Target, a phage tail assembly protein: MNTVTLKKPIKRGDNEIKTVEIREPSTGELRGLDTFDILRMNINAHRTLVPRISQITANEFDQLTPKDLTSVQQEVVSFFTE

Starting antibody Fv: VH: QVQLVQSGAEVKKPGASVKVSCKASGYTFTKYIMNWVRQAPGQGLEWMGDIAPVLDLTQYDKKFQGRVTMTRDTSISTAYMELSRLRSDDTAVYYCARELIADPIYQGFDVWGQGTTVTVSS VL: DIQMTQSPSFLSASVGDRVTITCRASQGIYNGLAWYQQKPEKAPKRLIYAASILASGVPSRFSGSGSGTEFTLTISSLQPEDFATYYCQQVFISRFTFGQGTKLEIK

Predicted complex (target, then binder):
Amino acid sequence: MNTVTLKKPIKRGDNEIKTVEIREPSTGELRGLDTFDILRMNINAHRTLVPRISQITANEFDQLTPKDLTSVQQEVVSFFTE
Amino acid sequence: QVQLVQSGAEVKKPGASVKVSCKASGYTFTKYIMNWVRQAPGQGLEWMGDIAPVLDLTQYDKKFQGRVTMTRDTSISTAYMELSRLRSDDTAVYYCARELIADPIYQGFDVWGQGTTVTVSS
Amino acid sequence: DIQMTQSPSFLSASVGDRVTITCRASQGIYNGLAWYQQKPEKAPKRLIYAASILASGVPSRFSGSGSGTEFTLTISSLQPEDFATYYCQQVFISRFTFGQGTKLEIK
Repeated sequence: MNTVTLKKPIKRGDNEIKTVEIREPSTGELRGLDTFDILRMNINAHRTLVPRISQITANEFDQLTPKDLTSVQQEVVSFFTE
Repeated sequence: QVQLVQSGAEVKKPGASVKVSCKASGYTFTKYIMNWVRQAPGQGLEWMGDIAPVLDLTQYDKKFQGRVTMTRDTSISTAYMELSRLRSDDTAVYYCARELIADPIYQGFDVWGQGTTVTVSS
Repeated sequence: DIQMTQSPSFLSASVGDRVTITCRASQGIYNGLAWYQQKPEKAPKRLIYAASILASGVPSRFSGSGSGTEFTLTISSLQPEDFATYYCQQVFISRFTFGQGTKLEIK
């Protein structure tokens, strides 16, 4: 489990999401994705994967600032390289 | 000084195999994907495939599937490309080229090896 | 796979000229494009990445533009050392592909 503290919280109704909790993907959660695209931080691949392995939706992924997005993507890649 | 140094020129007969090495230095080998690209005489660049050394994960262009094997030895920071059942139209210069893992800005291949000439002739 | 088509295939120009080479992708690749220069008997050298970012050590007369499916490499004032073949490459999605090349000769 990798946790990213967001610099700009995501709004969810009356609440805020202040962290993104990312778990290690299972083989089933990688279905339909090319690992090389994940390693390259291809935005379409990560938008598909992150909602499968975290508490945020694809629409909430779209609210990430560039800096927060980069932090999330790096934590995803770390499961493959560490 | 980041450097990719490839093995020397090879002359092969049709039906043989060739294995080209690419020794990396000056950087963390497992932070990069290694790509293999060839160029036949007077022709353009042709992507053959890649390897992510950290995962020992490969992918190959369809044209080479079944004839190419890409491997690595992380203990000596070296990637290998082996092409089997050589034909005369496999005569080319073969390059290795590195690509940064986790690259959101699409950097392409920033460092290339010097190339290895493989000649396939009767 | 994404096909990359360069034009022209061959270009002859004089020192001091402004030269433009174009590259078209068969589908959208955002800014996932690199440009390379290759001189005879040498490995390719990266000039431009992310469609428009100049690589370190590359002269400022080189520039790149475009996004989506249409891209250009421009040399603002051609120098004798720019005699080379130029390649574009999509670097957006696996499996990377190159354009067929543009050979630039200086008159």

The site was mostly helical. Target F36, L39, V77 and F80 offered hydrophobic surface, while target R40 formed salt bridges with heavy D50 and E99. The light chain's CDR-L3 met a polar patch around target D37 and N42.

Binder residues are labelled heavy or light and numbered sequentially along each chain. Each mutant was compared with its parent, the best design up to that point. All structures and outcomes came from computation, with nothing measured by experiment.

## Mutant 1: heavy I33->W + L55->R

Heavy I33 had rested against target F36 and R40, and heavy L55 against target L39 and F80. Modelled with the target, this mutant seemed a far weaker binder. Its placement was too uncertain to read contacts from. Tryptophan may have crowded the site, or arginine may have put charge on a hydrophobic patch, but the swaps were not tested apart.

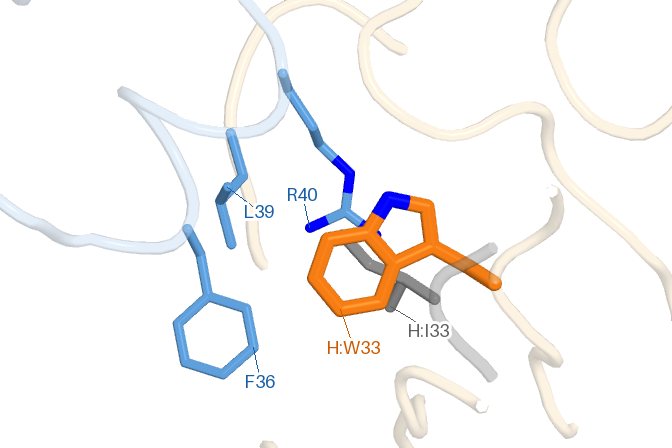
Heavy I33->W near target F36, L39 and R40, with the old side chain gray, the new one orange and target residues blue. Each close-up shows one of several predicted models, with close polar atoms joined by dashes; the text goes by what most predictions agree on, which may be fewer bonds.

## Mutant 2: heavy L55->S + A102->V

Heavy L55 had covered target L39 and F80, while heavy A102 touched target M41 and V77 and shared a backbone-to-backbone hydrogen bond with target L39. The swaps made predicted binding much weaker, and no reliable complex emerged. Serine could have removed useful hydrophobic surface, or branched valine could have pushed the two backbones apart.

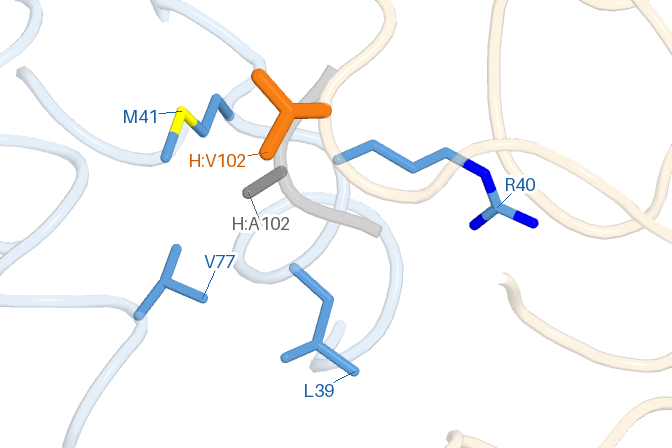
Heavy A102->V among target L39, R40, M41 and V77.

## Mutant 3: light S94->I

Light S94 had hydrogen-bonded to target D37 and R40 through its hydroxyl, and to that aspartate through its backbone too. Here the swap lowered predicted binding, so the starting design remained the parent. The binding geometry was uncertain, but isoleucine has no hydroxyl and probably suited these charged neighbours poorly.

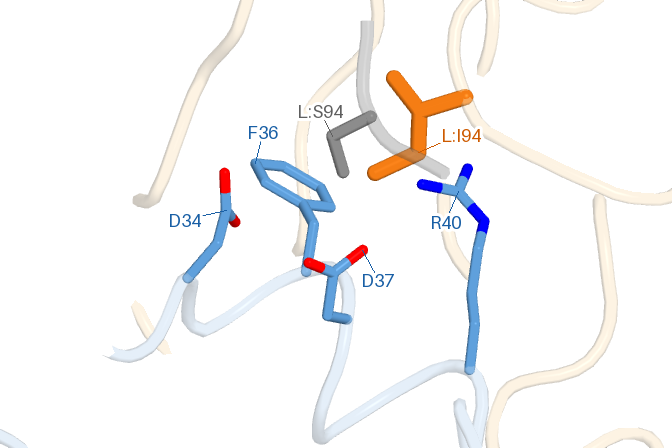
Light S94->I beside target D34, F36, D37 and R40.

## Mutant 4: heavy D103->S

Heavy D103, in CDR-H3, had only grazed target L39, R40 and M41. With serine in place, the binder was predicted to outbind the parent by a wide margin, and it became the new parent.

Serine itself made little contact, but its neighbours gained. The heavy A102 backbone hydrogen-bonded to target Q74, heavy P104 met target T70, and heavy Y106 hydrogen-bonded to the backbone of target I43. Removing a charge that lacked a firm partner may have let the loop settle closer.

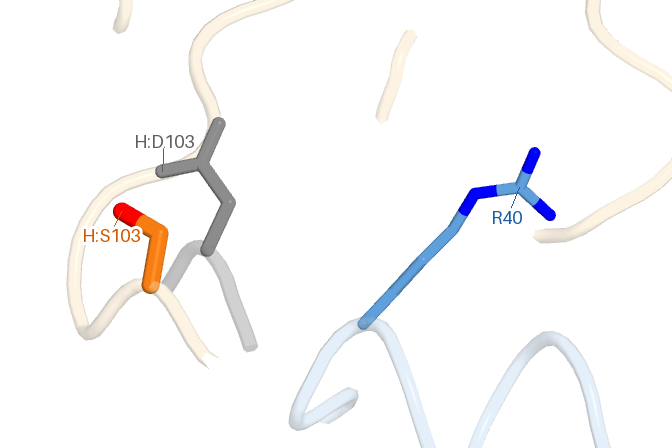
Heavy D103->S next to target R40.

## Mutant 5: light S94->M

This swap replaced the serine that hydrogen-bonded to target D37 and R40. The mutant was computed to be a far worse binder than the parent. Methionine lay against target D34 without making those bonds, and light F92 lost contact with target I43. As with isoleucine, a larger nonpolar side chain seemed a poor substitute for a small hydrogen-bonding one.

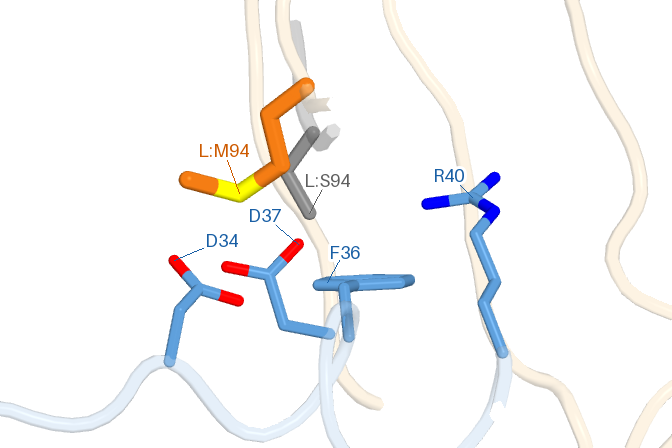
Light S94->M with target D34, F36, D37 and R40.

## Mutant 6: heavy P104->T

Heavy P104 had leaned on target T70. In the modelled complex, the mutant looked a much weaker binder. Threonine kept that contact, but the hydrogen bonds from heavy A102 to target Q74 and from heavy Y106 to target I43 disappeared, as did light F92's packing against that isoleucine. Proline restricts the backbone and may have held CDR-H3 in shape.

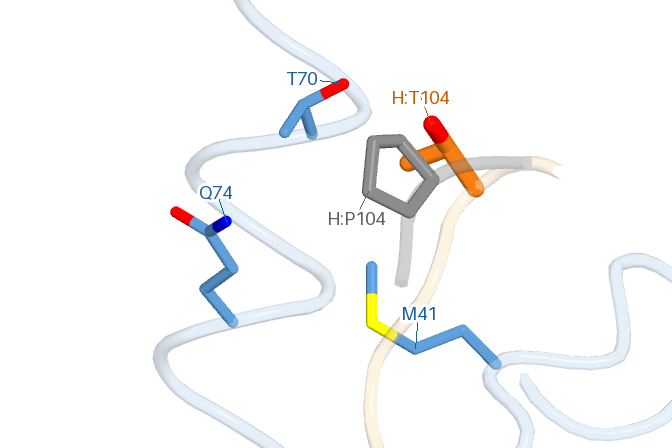
Heavy P104->T near target M41, T70 and Q74.

## Mutant 7: light F92->T

Light F92 had lain across target N42 and I43, its backbone hydrogen-bonded to the asparagine. The swap made predicted binding weaker. Threonine held no lasting contact, and heavy Y106 lost its bond to target I43. The short side chain probably could not span the gap that the ring had filled.

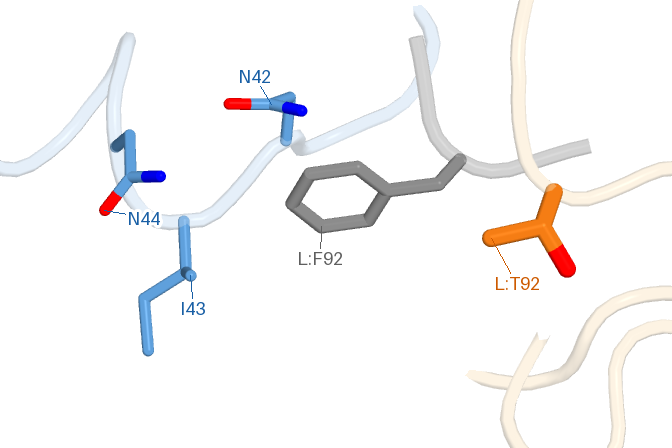
Light F92->T beside target N42, I43 and N44.

## Mutant 8: light F92->Q

The same ring on target N42 and I43 gave way to a longer polar side chain. Here glutamine also lowered expected binding. It found no stable partner, heavy Y106 again lost its bond to target I43, and the light S94 backbone released target D37. Length alone apparently did not replace a broad hydrophobic face.

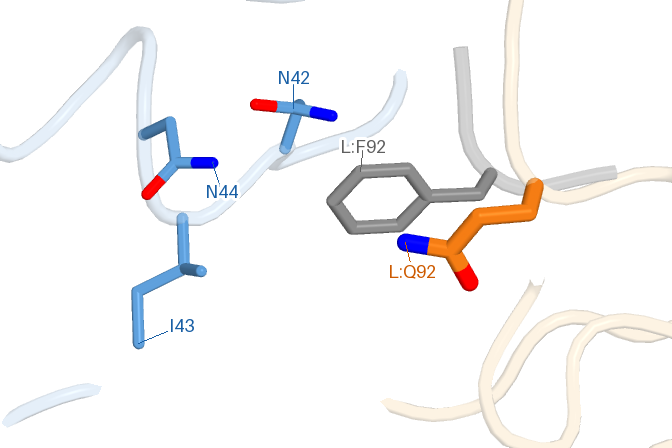
Light F92->Q facing target N42, I43 and N44.

## Mutant 9: heavy F109->L + light I93->T

Heavy F109 had made no persistent target contact, and light I93 had merely brushed target D37 and N42. With both swaps, the modelled binder appeared to outbind the parent, and both were carried forward.

Light T93 hydrogen-bonded to target D37 and light S94 gained a bond to target D34, although heavy I33 and E99 stopped packing against target R40. Heavy L109 stayed out of steady contact. A new hydroxyl facing the acidic patch was a plausible cause, but an indirect effect of the leucine could not be excluded.

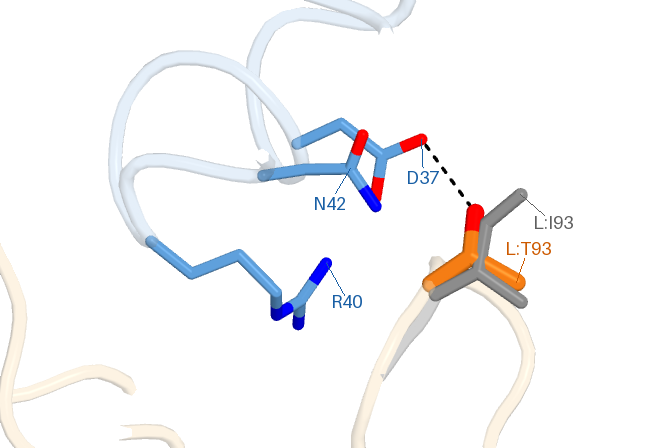
Light I93->T near target D37, R40 and N42.

## Mutant 10: heavy A102->Y

Heavy A102 had touched target V77, with backbone hydrogen bonds to target L39 and Q74. The mutant was predicted to be a far worse binder than the parent. Tyrosine spread over target Q74, V77 and T81 and hydrogen-bonded to the last, yet the backbone bond to target L39 was gone. Its bulk probably displaced the loop, costing more than the added contacts returned.

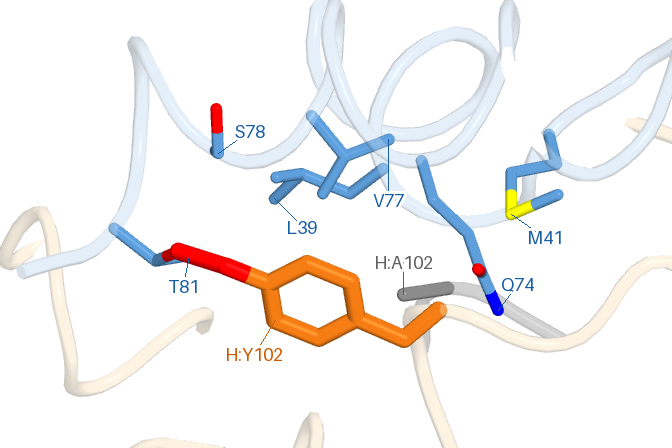
Heavy A102->Y among target L39, Q74, V77 and T81.

## Mutant 11: heavy A52->F + P104->L

Heavy A52 had sat against target F36, and heavy P104 against target M41 and T70. As modelled, this mutant seemed a far weaker binder. Phenylalanine reached target L39 as well as F36, but leucine scarcely met proline's former partners, and heavy A102 lost its bond to target Q74. Losing proline may have been enough, though crowding by the new ring was also possible.

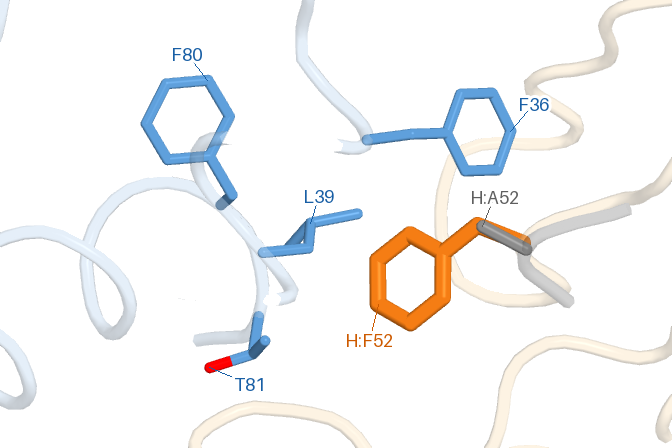
Heavy A52->F with target F36, L39, F80 and T81.

## Mutant 12: heavy P104->T

This swap recurred in the newer parent, where the proline contacted both target M41 and T70. It again made computed binding much weaker. Threonine retained only target T70. The neighbouring hydrogen bonds survived this time, which suggested that proline's own fit or rigidity mattered beyond supporting them.

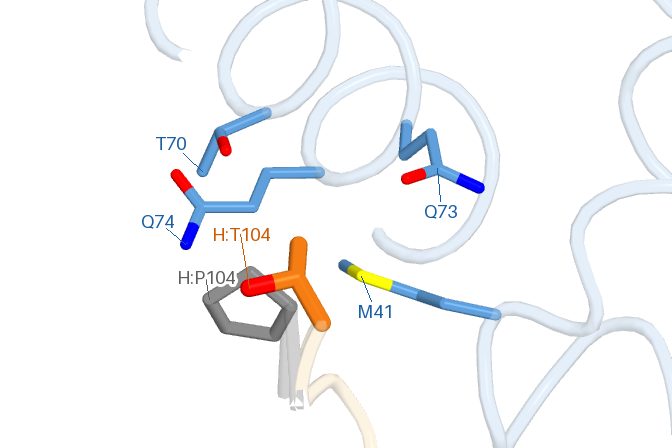
Heavy P104->T beside target M41, T70, Q73 and Q74.

## Mutant 13: heavy L57->F

Heavy L57, in CDR-H2, had nestled against target T35 and F36. Here phenylalanine lowered predicted binding. It touched the same residues, and heavy I33 even gained contact with target L39, so the contacts did not explain the decline.

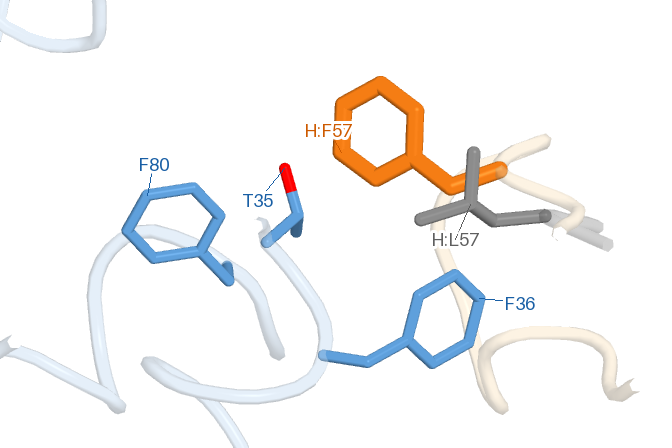
Heavy L57->F near target T35, F36 and F80.

## Mutant 14: light F92->G

This swap removed the side chain covering target N42 and I43. With glycine in place, the binder was predicted to fall far short of the parent. Only a glancing contact with target N42 remained, and light S94 lost its bond to target R40. Glycine probably both left a gap and loosened CDR-L3.

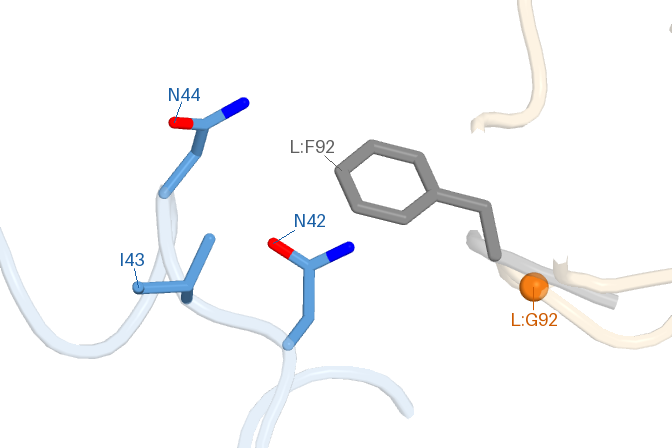
Light F92->G next to target N42, I43 and N44.

## Mutant 15: heavy E99->D

Heavy E99 had formed a salt bridge with target R40. The mutant was a better predicted binder than the parent and replaced it. Aspartate kept the bridge, while heavy I33 regained contact with target R40 and heavy L55 with target L39. Light S94, however, lost its side-chain bonds to target D37 and R40. The shorter acid may have let the heavy chain sit closer without giving up the charge pair.

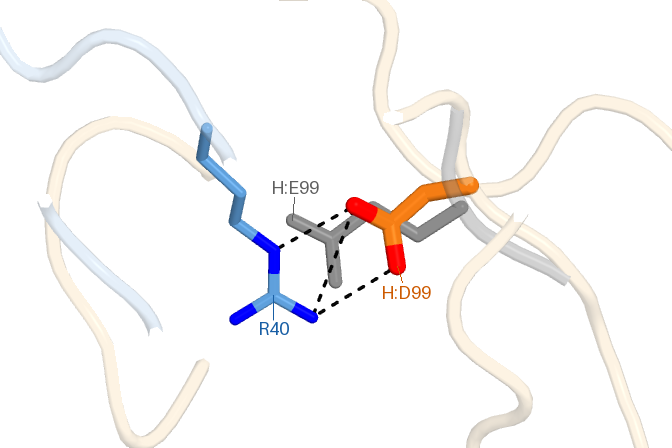
Heavy E99->D facing target R40.

## The final design

The best design combined heavy E99->D + D103->S + F109->L with light I93->T. It was predicted to bind far better than the start, and its interface was modelled with confidence.

Final sequence: VH: QVQLVQSGAEVKKPGASVKVSCKASGYTFTKYIMNWVRQAPGQGLEWMGDIAPVLDLTQYDKKFQGRVTMTRDTSISTAYMELSRLRSDDTAVYYCARDLIASPIYQGLDVWGQGTTVTVSS VL: DIQMTQSPSFLSASVGDRVTITCRASQGIYNGLAWYQQKPEKAPKRLIYAASILASGVPSRFSGSGSGTEFTLTISSLQPEDFATYYCQQVFTSRFTFGQGTKLEIK

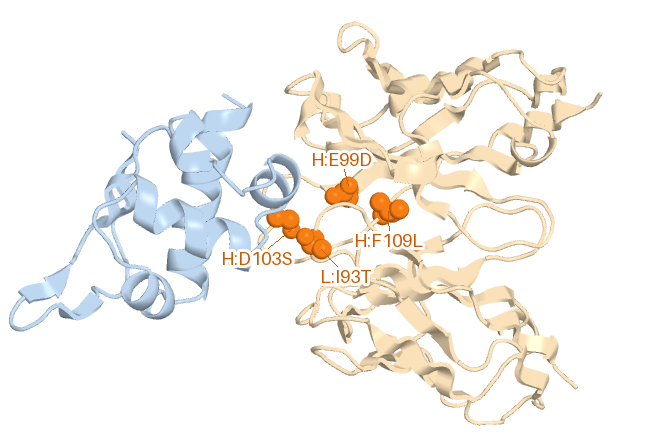
The whole final complex, with the target pale blue, the binder pale orange and side chains that differ from the start as orange spheres.

## What the target wanted

The predictions favored acids at heavy 50 and 99 around target R40, with aspartate preferred to glutamate at 99. Hydrophobic heavy I33, A52, L55 and L57 covered the patch formed by target F36, L39 and F80. No mutant with a larger residue there helped, although only heavy 57 was tested alone.

In CDR-H3, the models preferred a small alanine at heavy 102, its backbone paired with target L39, followed by serine rather than aspartate at 103 and proline at 104. In CDR-L3, they favored phenylalanine at light 92 against target N42 and I43, and small hydroxyl-bearing residues at light 93 and 94 facing target D34 and D37. The evidence for light T93 came only from a double swap.

The changes to avoid, by these predictions, were adding bulk at heavy 102, replacing the proline at heavy 104, removing the ring at light 92, and putting a larger nonpolar side chain at light 94.